Minibinder design against a Flavobacterium HEPN domain-containing protein

Target sequence: MNTAEEIKKLADLRLEEAEILLNSGKSNGAFYLLGYTIELYLKYKICKLLNIDNLFDEKCTLKKYFDGRNPFFSHDLNTLLVFSGLKLKFDDAKSENLILSKTTSLLLDAWSEKSRYDMNPKRIEDVKVTIDLLKNEKGLLSWIVNN

Starting binder sequence: DKEDEKEEFLKIALKNLAVFLEQLEKLKDAAKDYDYYADDDDDHDDDIGRVIDELEEFFDPIIDYIVEERDDD

A model of the two together, with the target as the first chain:
Amino acid sequence: MNTAEEIKKLADLRLEEAEILLNSGKSNGAFYLLGYTIELYLKYKICKLLNIDNLFDEKCTLKKYFDGRNPFFSHDLNTLLVFSGLKLKFDDAKSENLILSKTTSLLLDAWSEKSRYDMNPKRIEDVKVTIDLLKNEKGLLSWIVNN
Amino acid sequence: DKEDEKEEFLKIALKNLAVFLEQLEKLKDAAKDYDYYADDDDDHDDDIGRVIDELEEFFDPIIDYIVEERDDD
């Protein structure tokens, strides 16, 4: 069962796993998981926005209108930011919040589901900064929950 | 009873979806005006508009039904 709160819990688990991988020097793997942390936070937000707790569950209330595929099952972080209703609000917020603007350049602009095939090494220090920015109380994860 | 509860949840979900799609249409208009001439290699306004259009087209067959359910409420 994948309720909105369980999706957010999974996102937090992906973040914890990213930290473990980074501590073992596996920076590309850590970076890859951070994108899914954001994806899952945005999917959590979509569930809350629609007030449909089972949006991503196989028992989804809207299942018969999906014609076999849930359109909200995107891995594109920008698409999910649009669907969450946050895109323009986020663009405004990052002009006044360096944590959000730095997260954008280090993660949102650089990550896609195709990052699983990226052989170019990510610097451990850049991934560590990215994690610290995400966990900051004024960082992206808290911002998604509160906005 | 359970069948009535499932129909009520569906109606609420459809109303929430209708409101959501309206907000996305406003976002599309705002993004189109703001990002019409897309920065460097970023085509945000094209992606925003296309993604929203595809989502709305996906639900298009039920949009009139959703509007009627809102009026009944």

All structures and effects on binding described here were computed from models of the complex, not measured.

1. The first mutant, p.Leu14Lys + p.Ile48Tyr, was predicted to bind more weakly than the starting design. It put a charge in the binder's first helix and a bulky aromatic ring in its second. Neither sequence could be placed reliably on the target, so contacts offered no explanation.

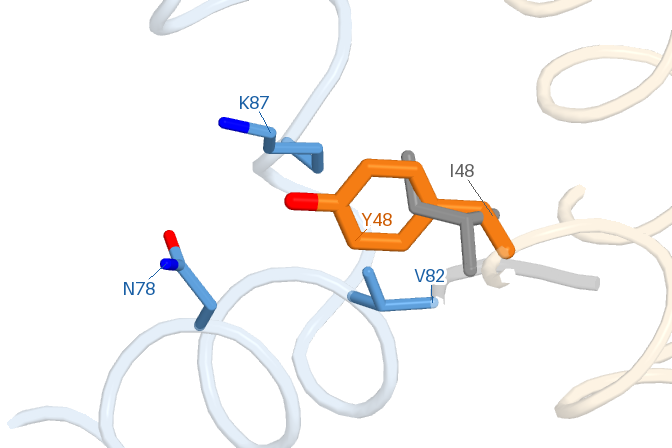
Binder mutation p.Ile48Tyr near target Asn78, Val82 and Lys87, with the old side chain in gray, the new one in orange and target residues in blue. Dashes in these pictures mark polar contacts in a single prediction; the discussion ignores those that don't recur across predictions.

2. With p.Leu17Phe + p.Phe58Tyr, predicted affinity decreased. The mutations enlarged a hydrophobic side chain in the first helix and added a hydroxyl to a ring in the second. The binding mode remained undefined, and the starting design was kept.

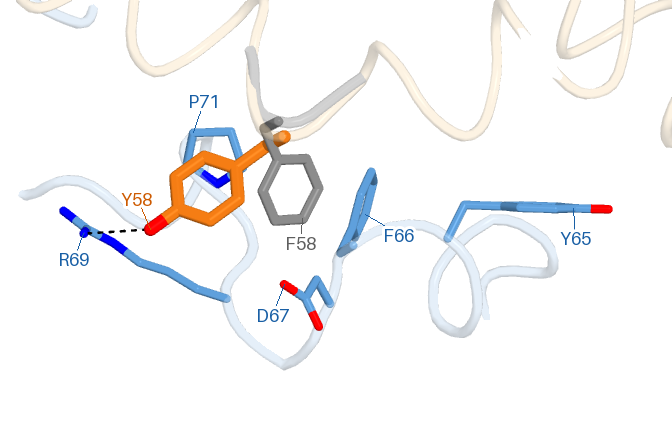
Mutation p.Phe58Tyr with target Tyr65, Phe66, Arg69 and Pro71.

3. The pair p.Leu55Asn + p.Phe59Tyr gave a predicted loss. Both mutations made the second helix more polar, but with no dependable model of the complex before or after, the loss could not be traced to any contact.

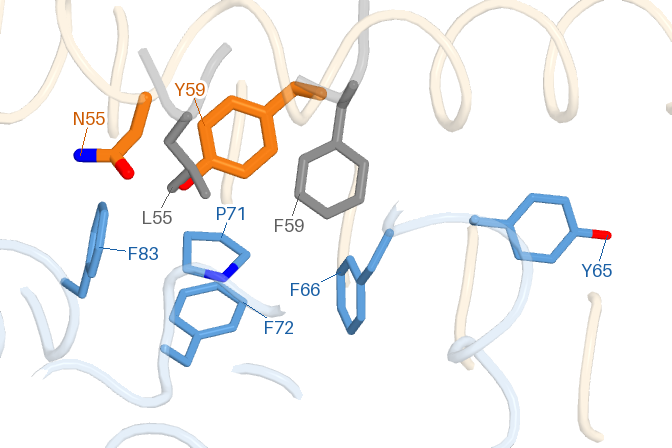
Mutations p.Leu55Asn + p.Phe59Tyr with target Phe66, Pro71, Phe72 and Phe83.

4. For p.Leu27Met + p.Tyr65Lys, predicted affinity increased greatly, and the binder took up a well-defined position. Met27, in the first helix, lay against target Val82, Gly85 and Leu88, while Lys65, in the second, rested on the target's own Tyr65. Flexible methionine may fit that largely nonpolar patch better than branched leucine, and lysine's carbon chain can lie along an aromatic ring. The two contributions could not be separated. This became the best design so far.

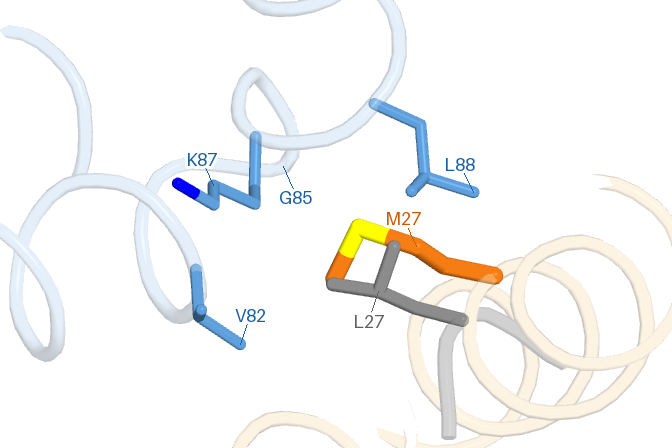
Mutation p.Leu27Met with target Val82, Gly85, Lys87 and Leu88.

5. The modelled interface deteriorated sharply with p.Phe58Tyr + p.Phe59Pro. Binder Phe58 had contacted target Phe66, Arg69 and Pro71, and binder Phe59 had met target Phe66, Pro71 and Phe72. The mutant had no reliable placement. Proline probably disturbed the second helix as well as removing a ring from this aromatic cluster, although the added hydroxyl may also have mattered.

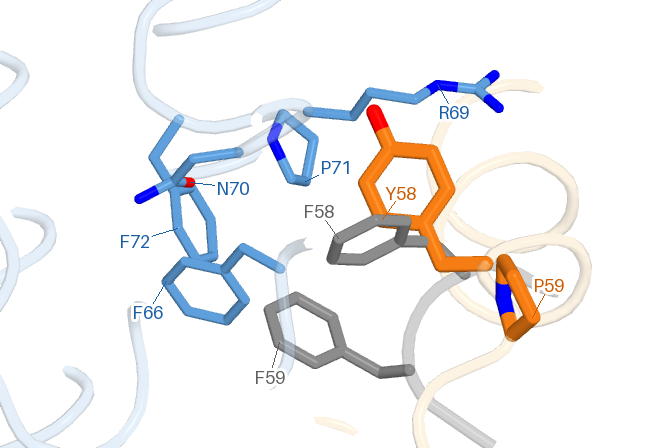
Mutations p.Phe58Tyr + p.Phe59Pro, overlaid on the earlier design's pose, with target Phe66, Arg69, Pro71 and Phe72.

6. Combining p.Tyr34Arg + p.Phe58Ile left predicted affinity about the same. In the first helix, Tyr34 had rested on target Asp91, whereas Arg34 lay against target Leu88 and formed a salt bridge with Asp92. Ile58 kept target Pro71 but no longer reached Phe66 or Arg69, and binder Ala13 lost target Leu62. The new charge pair may have offset the reduced packing. Neither mutation was adopted at this point.

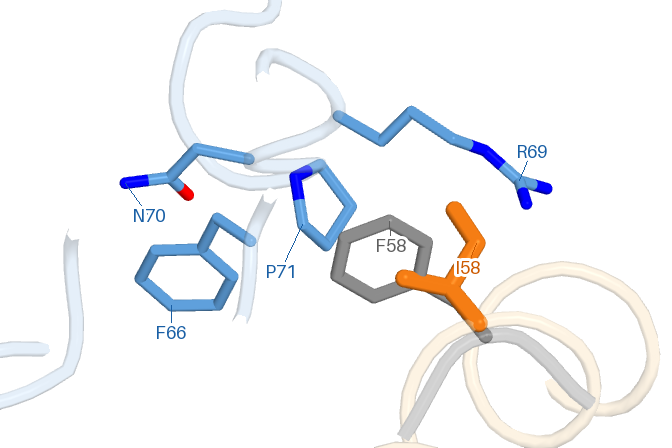
Mutation p.Phe58Ile with target Phe66, Arg69 and Pro71.

7. The mutant p.Leu10Gln + p.Phe58Leu was predicted to bind more weakly. Position 10, in the first helix, exchanged packing on target Thr61 for a hydrogen bond to target Tyr65, and binder Val51 gained a contact with target Thr79. Like isoleucine, Leu58 retained only target Pro71. The new contacts apparently did not make up for the lost packing, which suggested that a broad ring suits position 58.

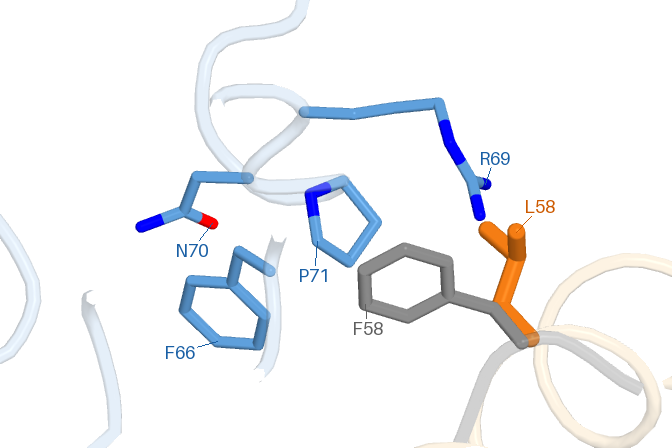
Mutation p.Phe58Leu with target Phe66, Arg69 and Pro71.

8. A large predicted loss followed p.Gln23Val + p.Met27Lys, and the binding mode became uncertain. Gln23, in the first helix, had only grazed target Leu49, while Met27 had covered target Val82, Gly85 and Leu88. A charge on that nonpolar patch was the likelier cause, though it was not tested alone.

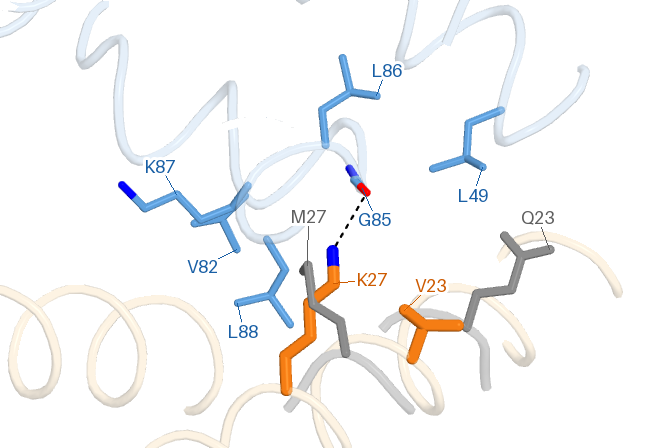
Mutations p.Gln23Val + p.Met27Lys with target Leu49, Val82, Gly85 and Leu88.

9. Predicted affinity decreased with p.Leu55Ala + p.Ile62Pro, both in the second helix. Leu55 had spanned target Pro71, Phe72 and Phe83, but alanine reached only Phe83. Ile62 had lain on target Tyr65 and Phe66, whereas proline made no lasting contact. Binder Val51 picked up target Thr79, and binder Ala31 lost target Leu88. Reduced hydrophobic coverage and helix strain from proline were both plausible causes.

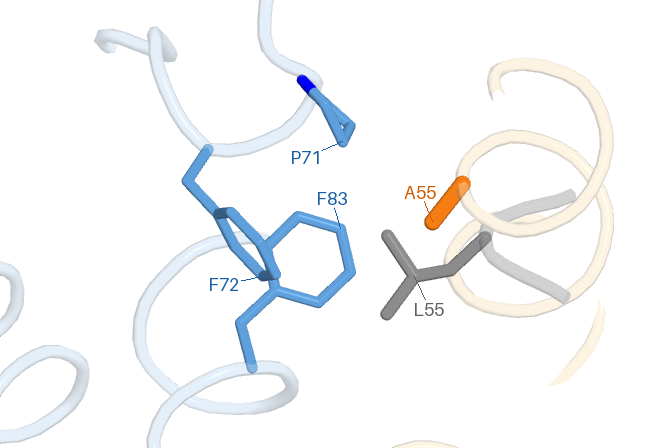
Mutation p.Leu55Ala with target Pro71, Phe72 and Phe83.

10. With p.Ala13Phe + p.Met27Trp, the binder was predicted to bind far more weakly. In the first helix, Ala13 had sat against target Leu62, and Met27 against target Val82, Gly85 and Leu88. With large rigid rings at both positions, the model no longer settled on a placement. Either ring may have been too bulky for its site.

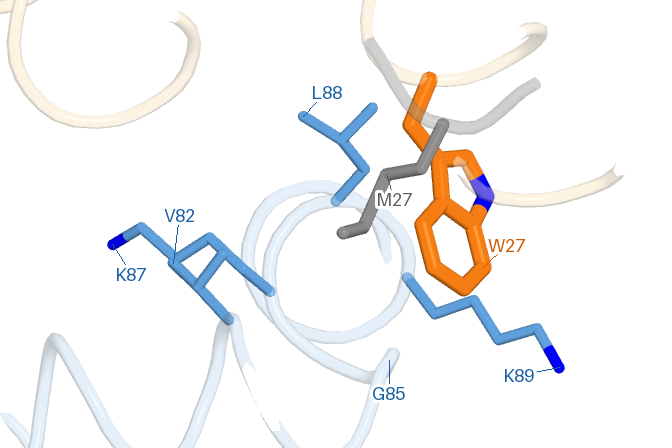
Mutation p.Met27Trp with target Val82, Gly85, Lys87 and Leu88.

11. The mutations p.Leu24Tyr + p.Ile66Phe caused a steep drop in predicted affinity. Leu24, in the first helix, had brushed target Val82 and Phe83, and Ile66, in the second, had touched target Tyr65. The mutant gave no trustworthy complex. Aromatic rings may have crowded the interface or the packing between the binder's helices.

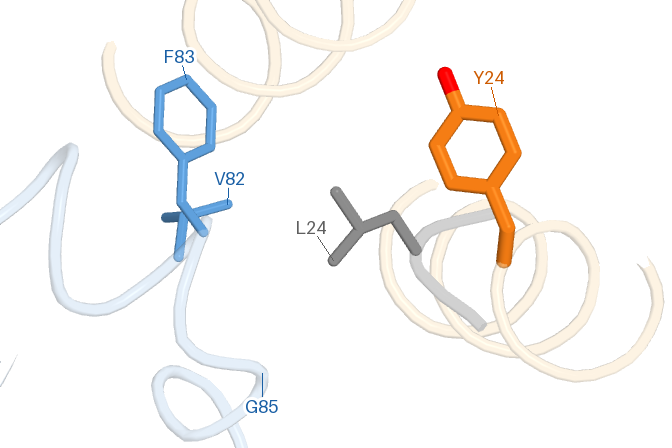
Mutation p.Leu24Tyr, overlaid on the earlier design's pose, with target Val82, Phe83 and Gly85.

12. Introducing p.Gln23Met + p.Ile48Ala made the modelled interface deteriorate greatly, leaving the binder's position unresolved. Gln23 had made only marginal contact with target Leu49, but Ile48, in the second helix, had packed against target Val82 and Lys87. Trimming it to a methyl group probably removed useful hydrophobic support, though an effect of Met23 could not be excluded.

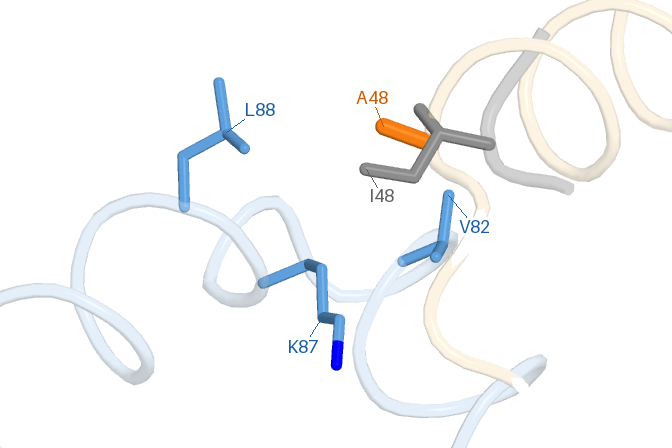
Mutation p.Ile48Ala, overlaid on the earlier design's pose, with target Val82, Lys87 and Leu88.

13. The combination p.His44Glu + p.Phe58Ile produced a predicted loss. His44, in the binder's loop, had leaned on target Lys87 and hydrogen-bonded to Asp91. Glu44 formed a salt bridge with that lysine but brought a negative charge close to the aspartate. Ile58 again held only target Pro71, and binder Ala31 lost target Leu88. Repulsion and thinner packing may together have outweighed the salt bridge.

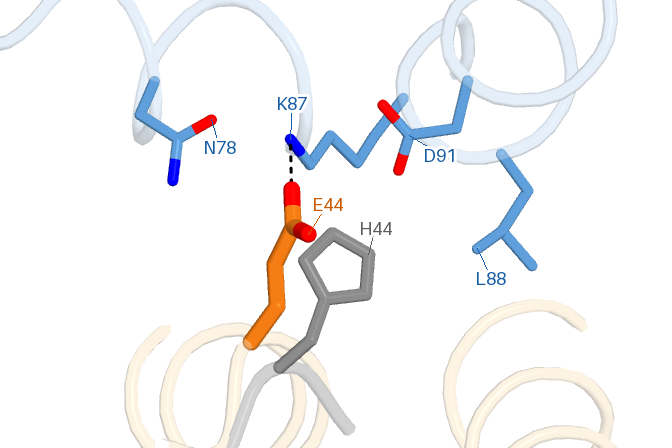
Mutation p.His44Glu with target Lys87, Leu88 and Asp91.

14. Predicted affinity fell steeply for p.Phe59Met + p.Lys65Val, which had no well-defined binding mode. The mutations removed the binder ring that met target Phe66, Pro71 and Phe72, and shortened the side chain lying on target Tyr65. Methionine may be a poor substitute in an aromatic cluster, and valine is less favorable than lysine in a helix. Either could have contributed.

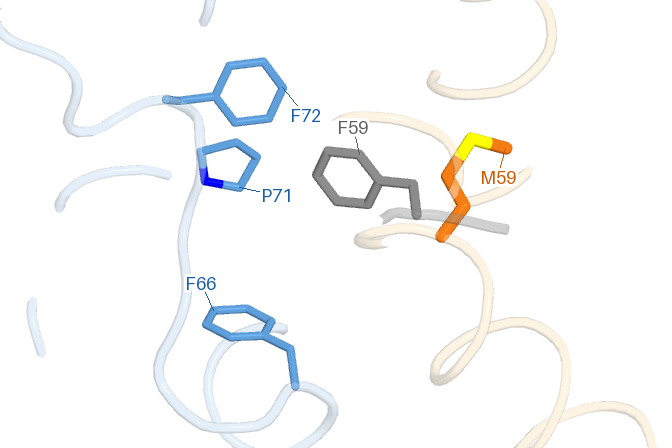
Mutation p.Phe59Met with target Phe66, Pro71 and Phe72.

15. For p.Phe20Met + p.Val51His, the modelled interface deteriorated. Phe20, in the first helix, had contacted target Leu49, Leu50, Phe72 and Phe83, and methionine kept all but Phe83. In the second helix, His51 retained valine's contacts with target Val82 and Phe83 and added packing and a hydrogen bond to Thr79. The cost may have come from losing the ring at position 20 or from placing a polar group beside hydrophobic residues.

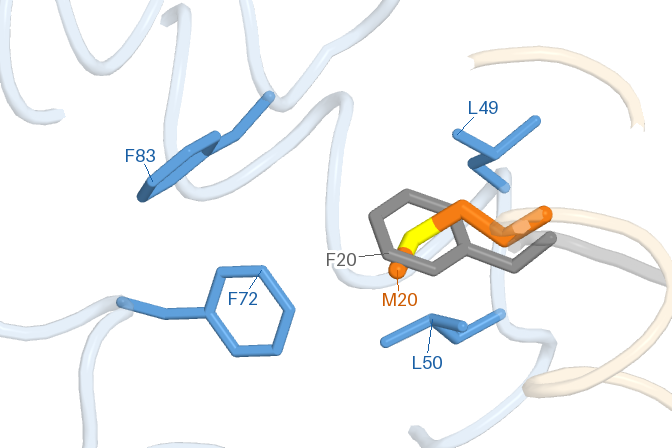
Mutation p.Phe20Met with target Leu49, Leu50, Phe72 and Phe83.

16. The mutant p.Tyr34Arg + p.Ile66Met was predicted to bind more tightly. Arg34 again traded tyrosine's contact with target Asp91 for packing on Leu88 and a salt bridge to Asp92, this time with binder Phe58 intact. Met66, like isoleucine, rested on target Tyr65. Elsewhere, binder Glu69 gained a salt bridge with target Lys64, and binder Leu10 and Leu24 packed against target Tyr65 and Phe83, respectively. Binder Phe9 and Ala13 lost target Leu62, and binder Asn16 lost its hydrogen bond to the backbone of target Leu50. The charge pairs plausibly helped, but neither mutation was tested alone. Both were carried into the new best design so far.

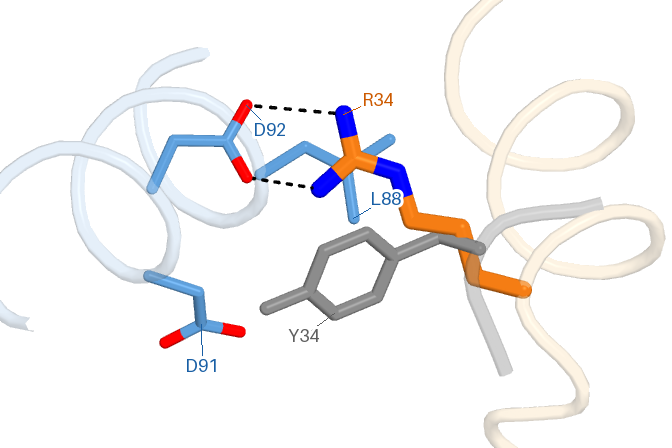
Mutation p.Tyr34Arg with target Leu88, Asp91 and Asp92.

17. A predicted gain came with p.Ala13Leu + p.Asn16Arg, both in the first helix. Ala13 had only just reached target Leu62, and Asn16 had skimmed target Leu50 and Asn51. Leu13 now packed against target Thr61, while Arg16 lay along target Asn51 and hydrogen-bonded to its backbone. Binder Met27 gained target Lys87 and binder Ile48 gained target Leu88, whereas binder Leu10 lost target Tyr65 and binder Ile62 lost target Phe66. Longer, non-aromatic side chains seemed to close the gap to the target's loops. The pair was kept in the best design so far.

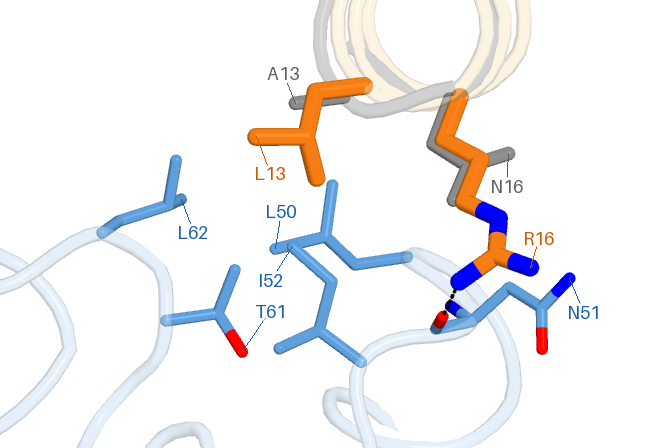
Mutations p.Ala13Leu + p.Asn16Arg with target Leu50, Asn51, Thr61 and Leu62.

18. With p.Gln23Val + p.Leu55Met, predicted affinity was essentially unchanged. Val23 made firmer contact with target Leu49 than glutamine had, and Met55 preserved leucine's contacts with target Pro71, Phe72 and Phe83. Binder Ile48 lost target Val82 and Leu88, perhaps cancelling any benefit. The tolerance of Val23 here pointed to Lys27 as the problem in mutant 8, although the background differed. Neither mutation was retained.

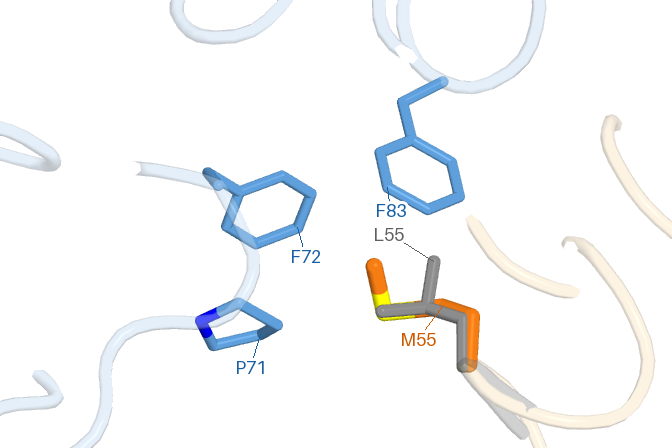
Mutation p.Leu55Met with target Pro71, Phe72 and Phe83.

The best design overall was mutant 17, carrying p.Ala13Leu + p.Asn16Arg + p.Leu27Met + p.Tyr34Arg + p.Tyr65Lys + p.Ile66Met. It had a confidently modelled interface and was predicted to bind far more tightly than the starting design.

Final binder sequence: DKEDEKEEFLKILLKRLAVFLEQLEKMKDAAKDRDYYADDDDDHDDDIGRVIDELEEFFDPIIDKMVEERDDD

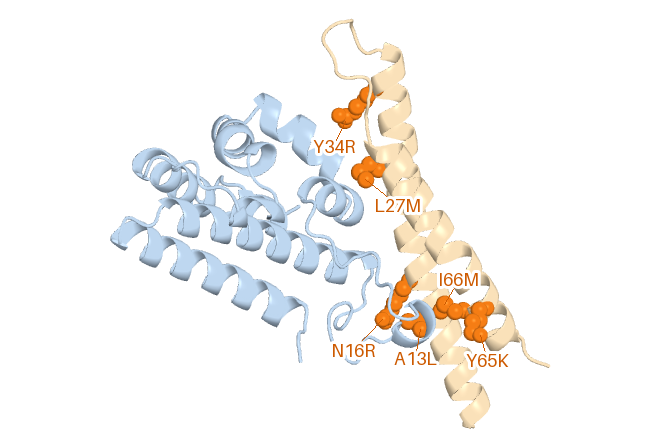
The final complex, with the target in pale blue, the binder in pale orange and side chains that differ from the start as orange spheres.

For this target, the predictions favored two helices presenting a broad hydrophobic face, though paired mutations left each position's preference an inference. At the center, they favored phenylalanine at binder positions 20, 58 and 59, covering target Leu49, Leu50, Phe66, Pro71 and Phe72, with leucine or methionine at 55. On the patch formed by target Val82, Phe83, Gly85 and Leu88, they favored medium-sized nonpolar binder residues: Leu24, Met27, Ile48, Val51 and Ile52. Target Tyr65 was covered by binder Ile62 and the flexible Lys65 and Met66, and target Thr61 by binder Phe9 and Leu13.

Charges were favored at the rim, with binder Arg34 at target Asp92, binder Glu69 at target Lys64 and binder Arg16 at the backbone of target Asn51. The predictions argued against prolines in the second helix, large rings at binder positions 13, 24, 27 and 66, and alanine at 48 or 55. They also disfavored a charge at 27, an acid near target Asp91, and giving up the central phenylalanines.